Refining a nanobody against GrpE

The target is Protein GrpE from Streptomyces thermolilacinus: MVAVAAALGERTRDLQRLKAEYDNYRGRVHRDRLAVREIAVANVLARLLPVLDAVAEAGRNGELTGGFLRVARQLEDELAALGLAAFGAPGEPFDPRVHEAVAYRVSDGVERPVCAEVVRPGYRVGGQLLRPADVVVTGPPAAR

The starting binder is this nanobody: EVQLVESGGGLVQAGGSLRLSCVASGIPTGISPQAWYRQPPGNERDWVATINPGETKYADSVKGRFTVSRDNAKNTLYLQMNSLEPEDTATYYCWDNIYGIWGQGTLVTVSS

Co-folded model of the target and the binder:
Amino acid sequence: MVAVAAALGERTRDLQRLKAEYDNYRGRVHRDRLAVREIAVANVLARLLPVLDAVAEAGRNGELTGGFLRVARQLEDELAALGLAAFGAPGEPFDPRVHEAVAYRVSDGVERPVCAEVVRPGYRVGGQLLRPADVVVTGPPAAR
Amino acid sequence: EVQLVESGGGLVQAGGSLRLSCVASGIPTGISPQAWYRQPPGNERDWVATINPGETKYADSVKGRFTVSRDNAKNTLYLQMNSLEPEDTATYYCWDNIYGIWGQGTLVTVSS
């Protein structure tokens, strides 16, 4: 009777541990499935970035007018609703996690590297980086 | 027809507050980062703040005092400036990253 009660107690703790491990596993599977969906959306949106670059270039050239402008507005509104956001502005601190330096200029007038120019905007959707911003960096001479 | 127009500048005493507006017309702004810059008299244009969908950033000199916000329905960018100091005196510009467009600027003068 005592040996049977001890074995029952041990099995009960075993089952509690297994349940905890199973619950942790189920949590990871759920998060993984959500992450796969986000990656798929990001991959589709990343294929559209050259189209957005072409629209932006047309705008800089004064060509974004009339019906083209209406289409561009609708396109950007829909992409914003999906969570797409551009980023990168001159003067912001350089952050190598989201900026890619395509050139570095030395200046005594800055204490830390800053984005002197934004050559091409970066894009993200939710927490996913689709591409970094291409920037010209201005920074101090000591570190290059 | 494509333009950014700032307004709300003026003369204010140190310690005071002012809200600047920037109205965008003729451009899509739904995904575009927009930013505020300022040019103090006789100096270069300095970055002040950037707003992206879901994220804002501020220059160290204005953190805690300035707040950037956007009303997408009105295509309007705002800069709320509190606890103003004479060093904040400048012409303030708004800017759109994707289309590379600047506003004409609005002058803010902070008197001591």

The site spans target helices bearing Arg73, Glu76 and Ala80, a strand from Leu84 to Phe87, and a loop carrying Glu92. The binder's CDR1 loop meets the helices and strand, CDR2 reaches target Glu92 and Arg124, and CDR3 extends from target Ala56 to Pro90. Numbering is sequential along each chain.

All structures here are computer models, and all outcomes are predictions from scoring them, not measurements. Each round makes substitutions in the template, the best binder so far.

1. What does Asn52→Pro/Pro53→Arg/Glu55→Ile do in CDR2, where the original residues meet target Phe87, Ala85 and Arg124, respectively? Predicted affinity decreases. Arg53 reaches target Ala80, but Pro52 and Ile55 find no steady partner, and the salt bridges to target Arg124 and, from binder Lys57, Glu92 disappear. Losing these charge pairs probably contributes.

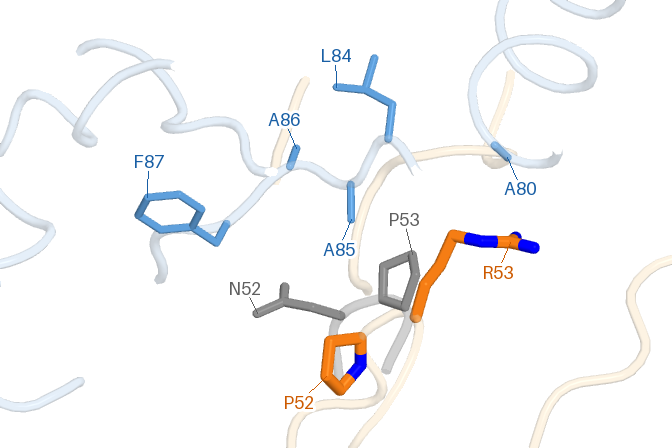
Pro53→Arg/Asn52→Pro near target Ala80, Ala85 and Phe87, with old side chains gray, new ones orange and target residues blue. The close-ups each come from a single predicted structure, whose polar contacts are dashed; the text follows the consensus of the predictions, so the two can differ.

2. Tyr99 in CDR3 touches target Ala56, Gly59 and Leu64 and hydrogen-bonds to Glu76, so what follows from Tyr99→Leu? Predicted binding is essentially unchanged, and the template stays. Leucine keeps only the Gly59 contact, suggesting that the ring and hydroxyl add little overall.

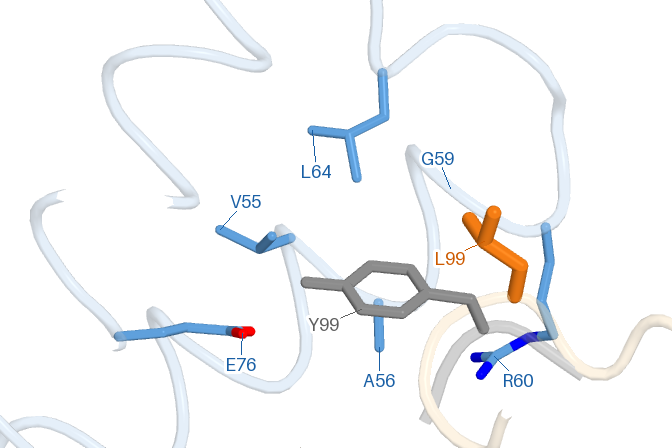
Tyr99→Leu beside target Gly59, Leu64 and Glu76.

3. Binder Gly26 grazes target Leu69 and Arg73, Asn97 hydrogen-bonds to the target's Gly88 backbone, and Ile98 contacts target Ala56, Arg60 and Ala86. How does Gly26→Asp/Asn97→Arg/Ile98→Thr fare? It ranks higher and becomes the template. Asp26 rests against target Leu69 and Arg97 against Pro121, while Thr98 makes only faint contact and binder Tyr99 loses its hydrogen bond. The longer reach at 26 and 97 may help, but this round cannot separate the substitutions.

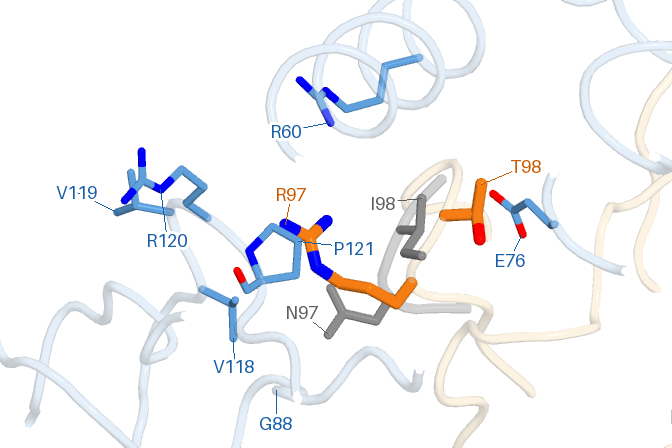
Asn97→Arg/Ile98→Thr among target Arg60, Gly88 and Pro121.

4. What happens with Pro28→Ile, in a CDR1 position lying against target Leu69, Ala72, Arg73 and Glu76? Predicted affinity increases, and the substitution is carried forward. Ile28 trades that packing for a backbone hydrogen bond to target Arg73. Removing proline's rigid ring may let the loop settle better along the helix.

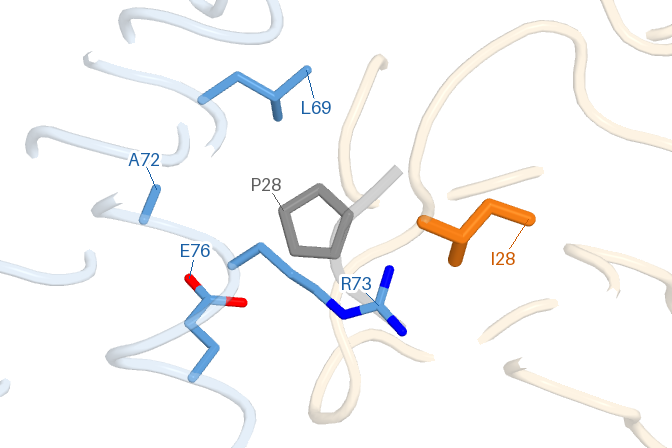
Pro28→Ile beside target Leu69, Arg73 and Glu76.

5. Binder Pro33 sits on target Ala86 and Phe87, Pro53 on Ala85, and Arg97 on Pro121. Where does Pro33→Glu/Pro53→Gln/Arg97→Ser rank? About level with the template, which is retained. The binder shifts, Glu33 and Gln53 hydrogen-bond to the target backbone, and Ser97 meets target Phe87. Repulsion between Glu33 and target Glu92 may offset the new bonds.

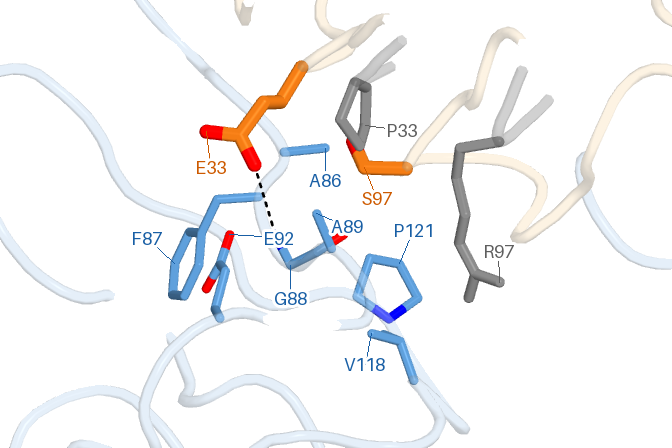
Pro33→Glu/Arg97→Ser near target Phe87, Glu92 and Pro121.

6. What comes of Arg97→Ile alone, replacing the side chain that touches target Pro121? Predicted binding is sharply reduced. Ile97 lies against target Phe87 and Gly88 instead, and binder Asn52 loses contact with Phe87. A branched hydrophobic residue seems less suitable beside this stretch of backbone than polar asparagine, arginine or serine.

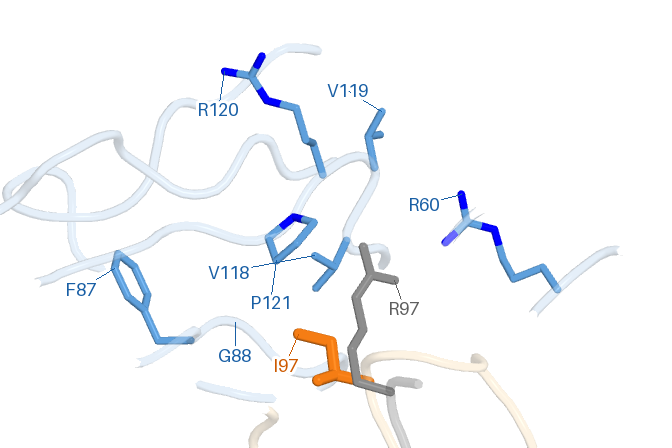
Arg97→Ile with target Phe87, Gly88 and Pro121.

7. Binder Asp26 now only brushes target Leu69, Ile28 bonds through its backbone to Arg73, and Tyr99 touches Leu64. Does Asp26→Asn/Ile28→Glu/Tyr99→Arg move the prediction? Hardly, so the template remains. In a shifted pose, Arg99 gains a salt bridge to target Glu76, but CDR1 loses several helix contacts. Gains and losses plausibly cancel.

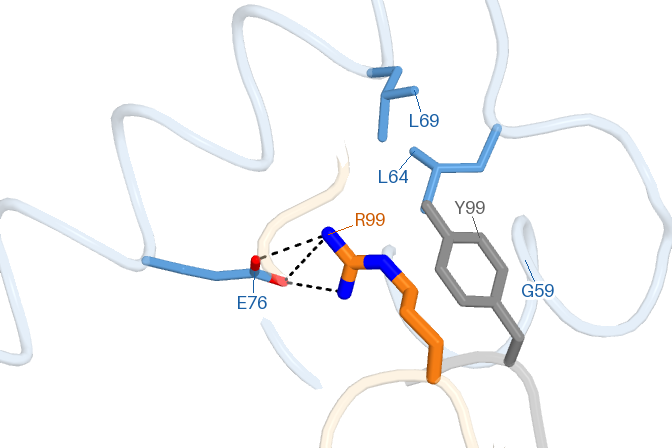
Tyr99→Arg near target Leu64 and Glu76.

8. Binder Gly30 and Ser32 skim the target around Glu76, while Glu55 forms a salt bridge with target Arg124. What is the effect of Gly30→Leu/Ser32→Thr/Glu55→Lys? It is predicted to weaken binding. Leu30 gains packing against target Arg73 and Asp77, and Thr32 remains peripheral. Lys55 puts a positive charge beside Arg124, and turning attraction into repulsion is the likeliest cost.

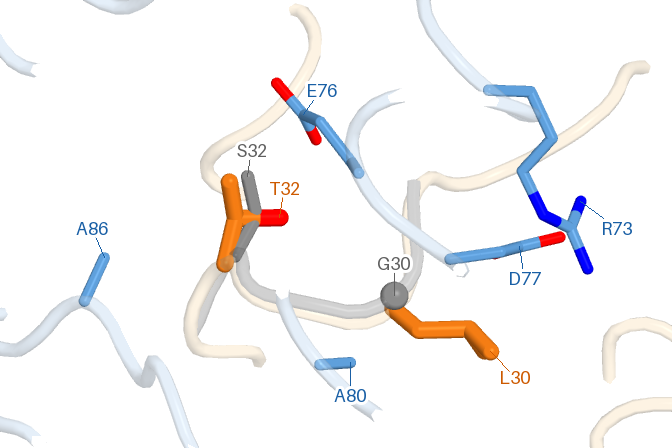
Gly30→Leu/Ser32→Thr near target Arg73, Asp77 and Ala86.

9. Binder Ile31 nestles among target Leu52, Glu76, Ala80 and Leu84, flanked by Thr29, which hydrogen-bonds to Glu76, and the lightly engaged Ser32. How does Thr29→Arg/Ile31→Thr/Ser32→Phe compare? It comes out far behind in the prediction. Arg29 forms a salt bridge with target Asp77 and Phe32 adds packing, but Thr31 keeps only target Ala80 and its backbone bond to Ala86. The smaller, more polar threonine probably fills this mostly hydrophobic patch poorly.

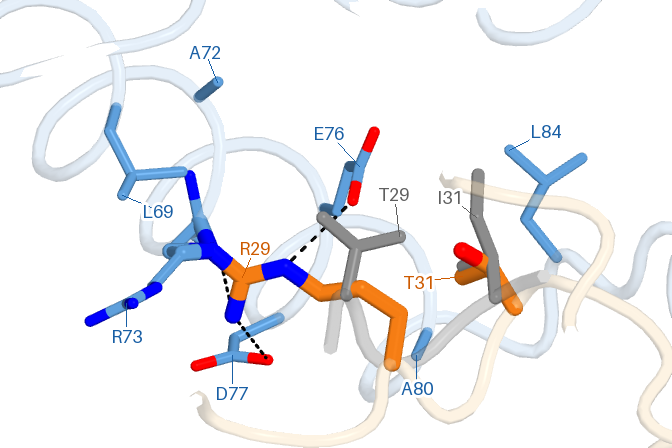
Ile31→Thr/Thr29→Arg among target Glu76, Asp77, Ala80 and Leu84.

10. What about Ser32→Arg/Pro33→Lys/Tyr99→Glu, where serine grazes target Glu76 and Ala86, proline covers Ala86 and Phe87, and tyrosine meets Leu64? Predicted affinity decreases steeply. The binder cannot be placed reliably on the target, so contacts offer no explanation.

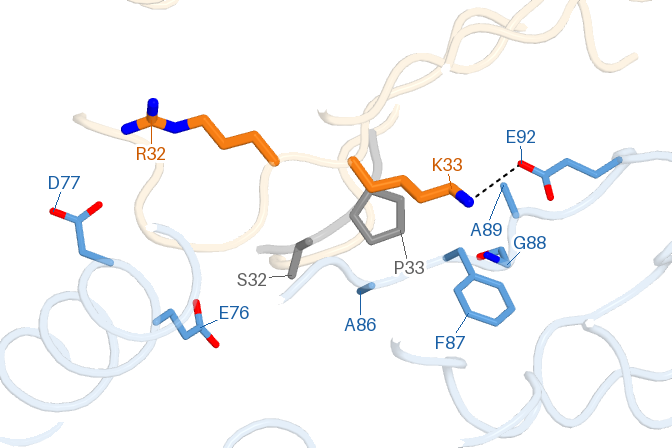
Pro33→Lys/Ser32→Arg with target Glu76, Ala86 and Phe87.

11. Binder Gly30 has only glancing helix contacts, Ile31 occupies the patch around target Ala80, and Lys57 pairs with target Glu92. What does Gly30→Thr/Ile31→Gly/Lys57→Ser bring? The design ranks far lower. Gly31 keeps the backbone bond to target Ala86 but has no side chain to bury, Ser57 cannot make the salt bridge, and Thr30 finds no lasting partner. Both lost packing and lost charge pairing may matter.

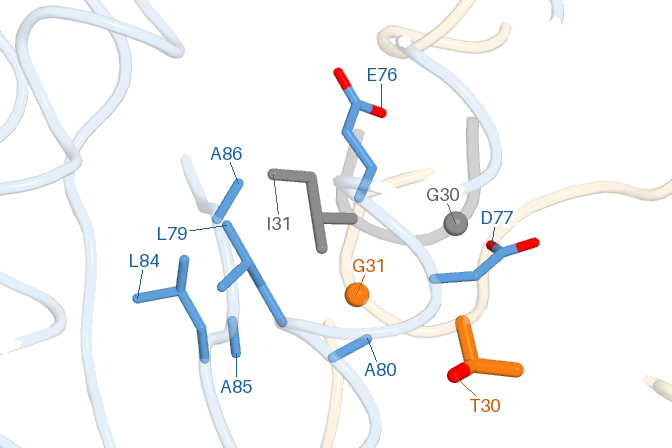
Ile31→Gly/Gly30→Thr beside target Ala80, Leu84 and Ala86.

12. With binder Thr29 on target Glu76, Arg97 on Pro121 and Tyr99 on Leu64, how does Thr29→Ser/Arg97→Ile/Tyr99→Thr turn out? Predicted binding is greatly reduced. All those contacts vanish, Ile97 lies along target Ala86 to Gly88, and binder Ile31 loses much of its packing. Round 6 suggests that Ile97 could explain much of the drop.

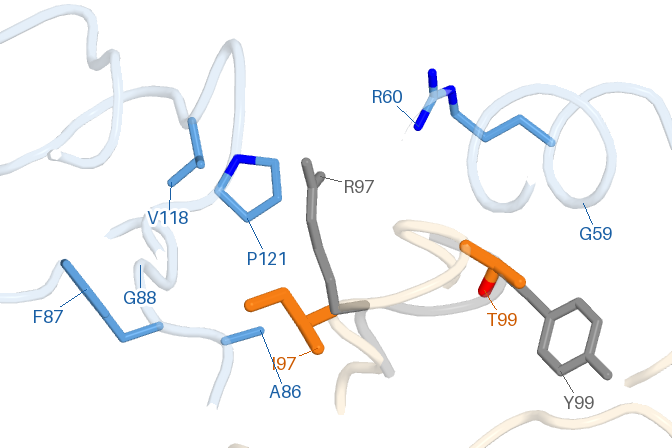
Arg97→Ile/Tyr99→Thr near target Arg60, Phe87 and Pro121.

13. Thr50 in CDR2 touches and hydrogen-bonds to target Glu92, so what does Thr50→Ile do? It is predicted to weaken binding substantially. Isoleucine contacts target Ala89 and Glu92 but has no hydroxyl to offer. Covering a carboxylate while removing its hydrogen-bond partner is probably costly.

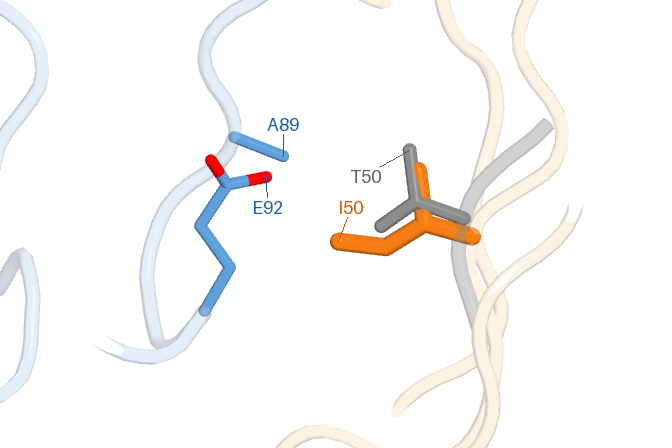
Thr50→Ile beside target Ala89 and Glu92.

14. What happens when Ile27→Trp enlarges a CDR1 side chain resting on target Leu69 and Arg73? Predicted affinity holds about steady, and the template keeps isoleucine. Tryptophan also reaches target Ala72 and Glu76, while binder Ile31 loses target Leu52. There seems to be room for bulk here, but little reward.

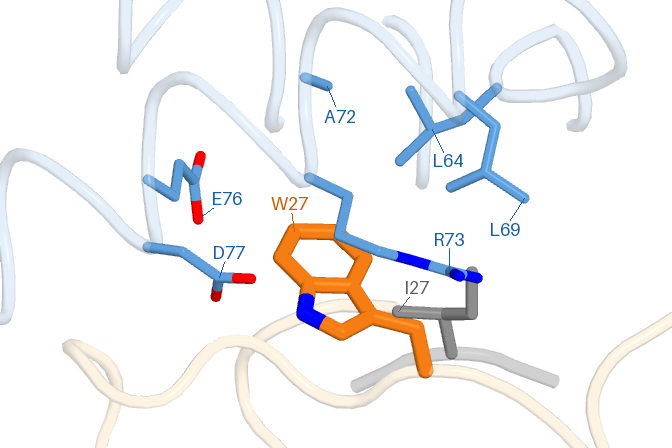
Ile27→Trp against target Leu69, Ala72, Arg73 and Glu76.

15. And what of Ile31→Tyr, placing a ring where isoleucine meets target Leu52, Glu76, Ala80 and Leu84? This ranks far below the template. Tyrosine reaches target Tyr123 but gives up Leu52, Leu84 and the backbone hydrogen bond to Ala86. The ring is probably too large to fit while the two backbones stay paired.

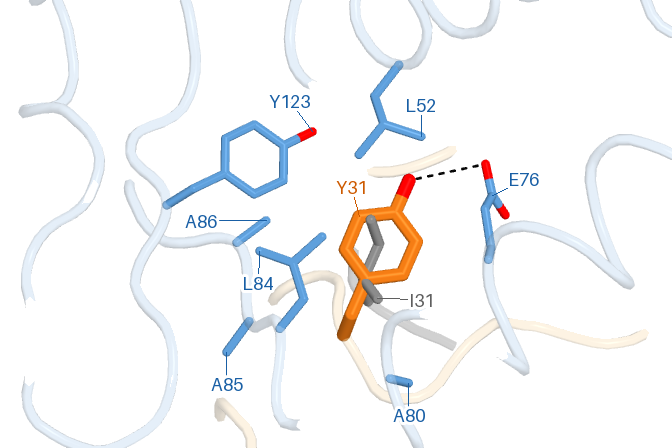
Ile31→Tyr among target Leu52, Leu84, Ala86 and Tyr123.

16. Binder Asp26 makes only light contact with target Leu69, so what follows when Asp26→Gly restores the starting residue? Predicted binding is reduced. Glycine has no steady partner, and binder Ile31 and Tyr99 lose target Leu52 and Leu64, respectively. Aspartate's own contact hardly explains its value; it may restrain the loop or complement the charge of target Arg73.

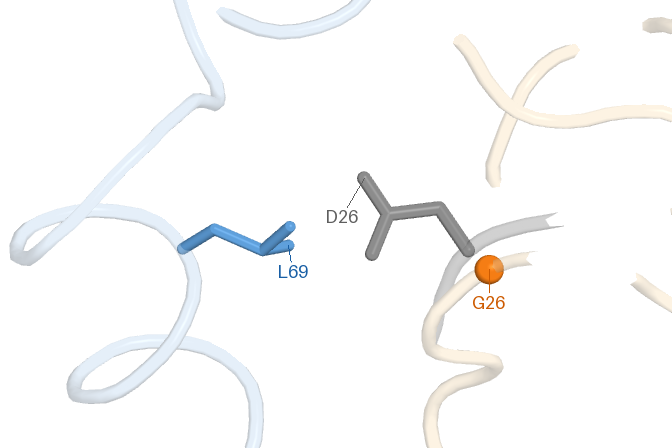
Asp26→Gly near target Leu69.

17. How does Pro33→His fare at the position covering target Ala86 and Phe87? Predicted affinity decreases markedly. Histidine keeps that packing and adds hydrogen bonds to the target backbone at Ala86 and Gly88, while binder Asn52 loses Phe87. These contacts do not readily explain the drop, though proline's compact shape may suit the spot better.

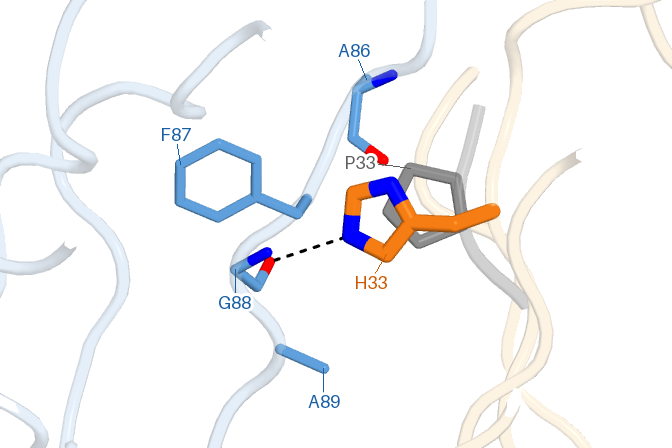
Pro33→His beside target Ala86, Phe87 and Gly88.

18. Binder Pro33 and Asn52 both lean on target Phe87, and Asp26 brushes target Leu69. What results from Asp26→Asn/Pro33→Arg/Asn52→Asp? It falls far behind in the prediction, with no trustworthy model of the complex. As in round 10, a long positive side chain occupies position 33, but the accompanying substitutions leave the cause uncertain.

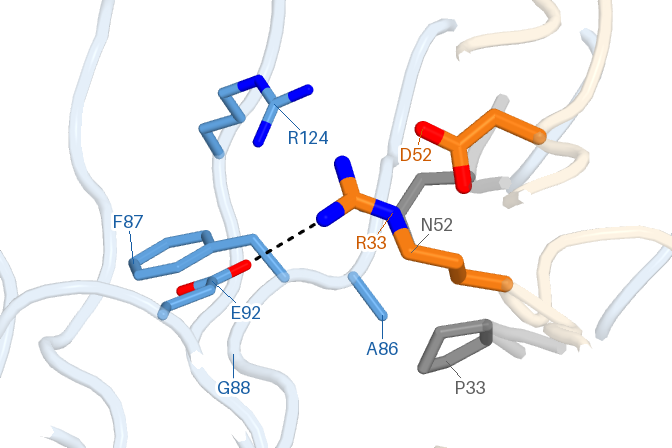
Pro33→Arg/Asn52→Asp with target Phe87, Glu92 and Arg124.

The best design overall is the template from round 4, carrying Gly26→Asp/Pro28→Ile/Asn97→Arg/Ile98→Thr. It ranks higher than the start, and its interface is predicted with moderate confidence.

Its sequence is: EVQLVESGGGLVQAGGSLRLSCVASDIITGISPQAWYRQPPGNERDWVATINPGETKYADSVKGRFTVSRDNAKNTLYLQMNSLEPEDTATYYCWDRTYGIWGQGTLVTVSS

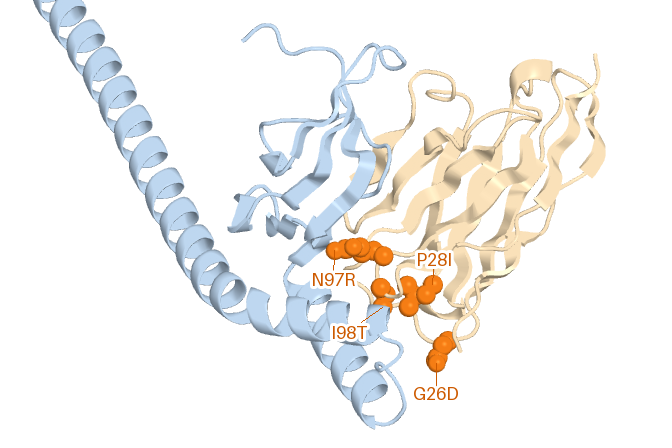
The final complex, with the target pale blue, the binder pale orange and side chains that differ from the start as orange spheres.

Against this target, the predictions favor a closely fitted CDR1. Binder Ile31 supplies a medium-sized hydrophobic side chain for target Leu52, Ala80 and Leu84, plus a backbone bond to Ala86, and compact Pro33 suits target Phe87. Isoleucine is preferred to proline at binder position 28, and aspartate to glycine at 26.

Around that core, they favor polar partners: binder Thr50's hydroxyl for target Glu92, and arginine over isoleucine at 97. The salt bridges from binder Glu55 to target Arg124 and binder Lys57 to target Glu92 also appear worth keeping, although neither is tested alone. Binder Tyr37, Trp47 and Trp95 line the target loop around Pro90 but are never varied, while 27 and 99 tolerate other hydrophobic residues.

The predictions disfavor tyrosine at 31, histidine at 33 and isoleucine at 50 or 97. Less certainly, they also disfavor small residues at 31 and positive charges at 33 or 55. Added contacts alone are a poor guide to predicted affinity here, especially when they displace existing ones.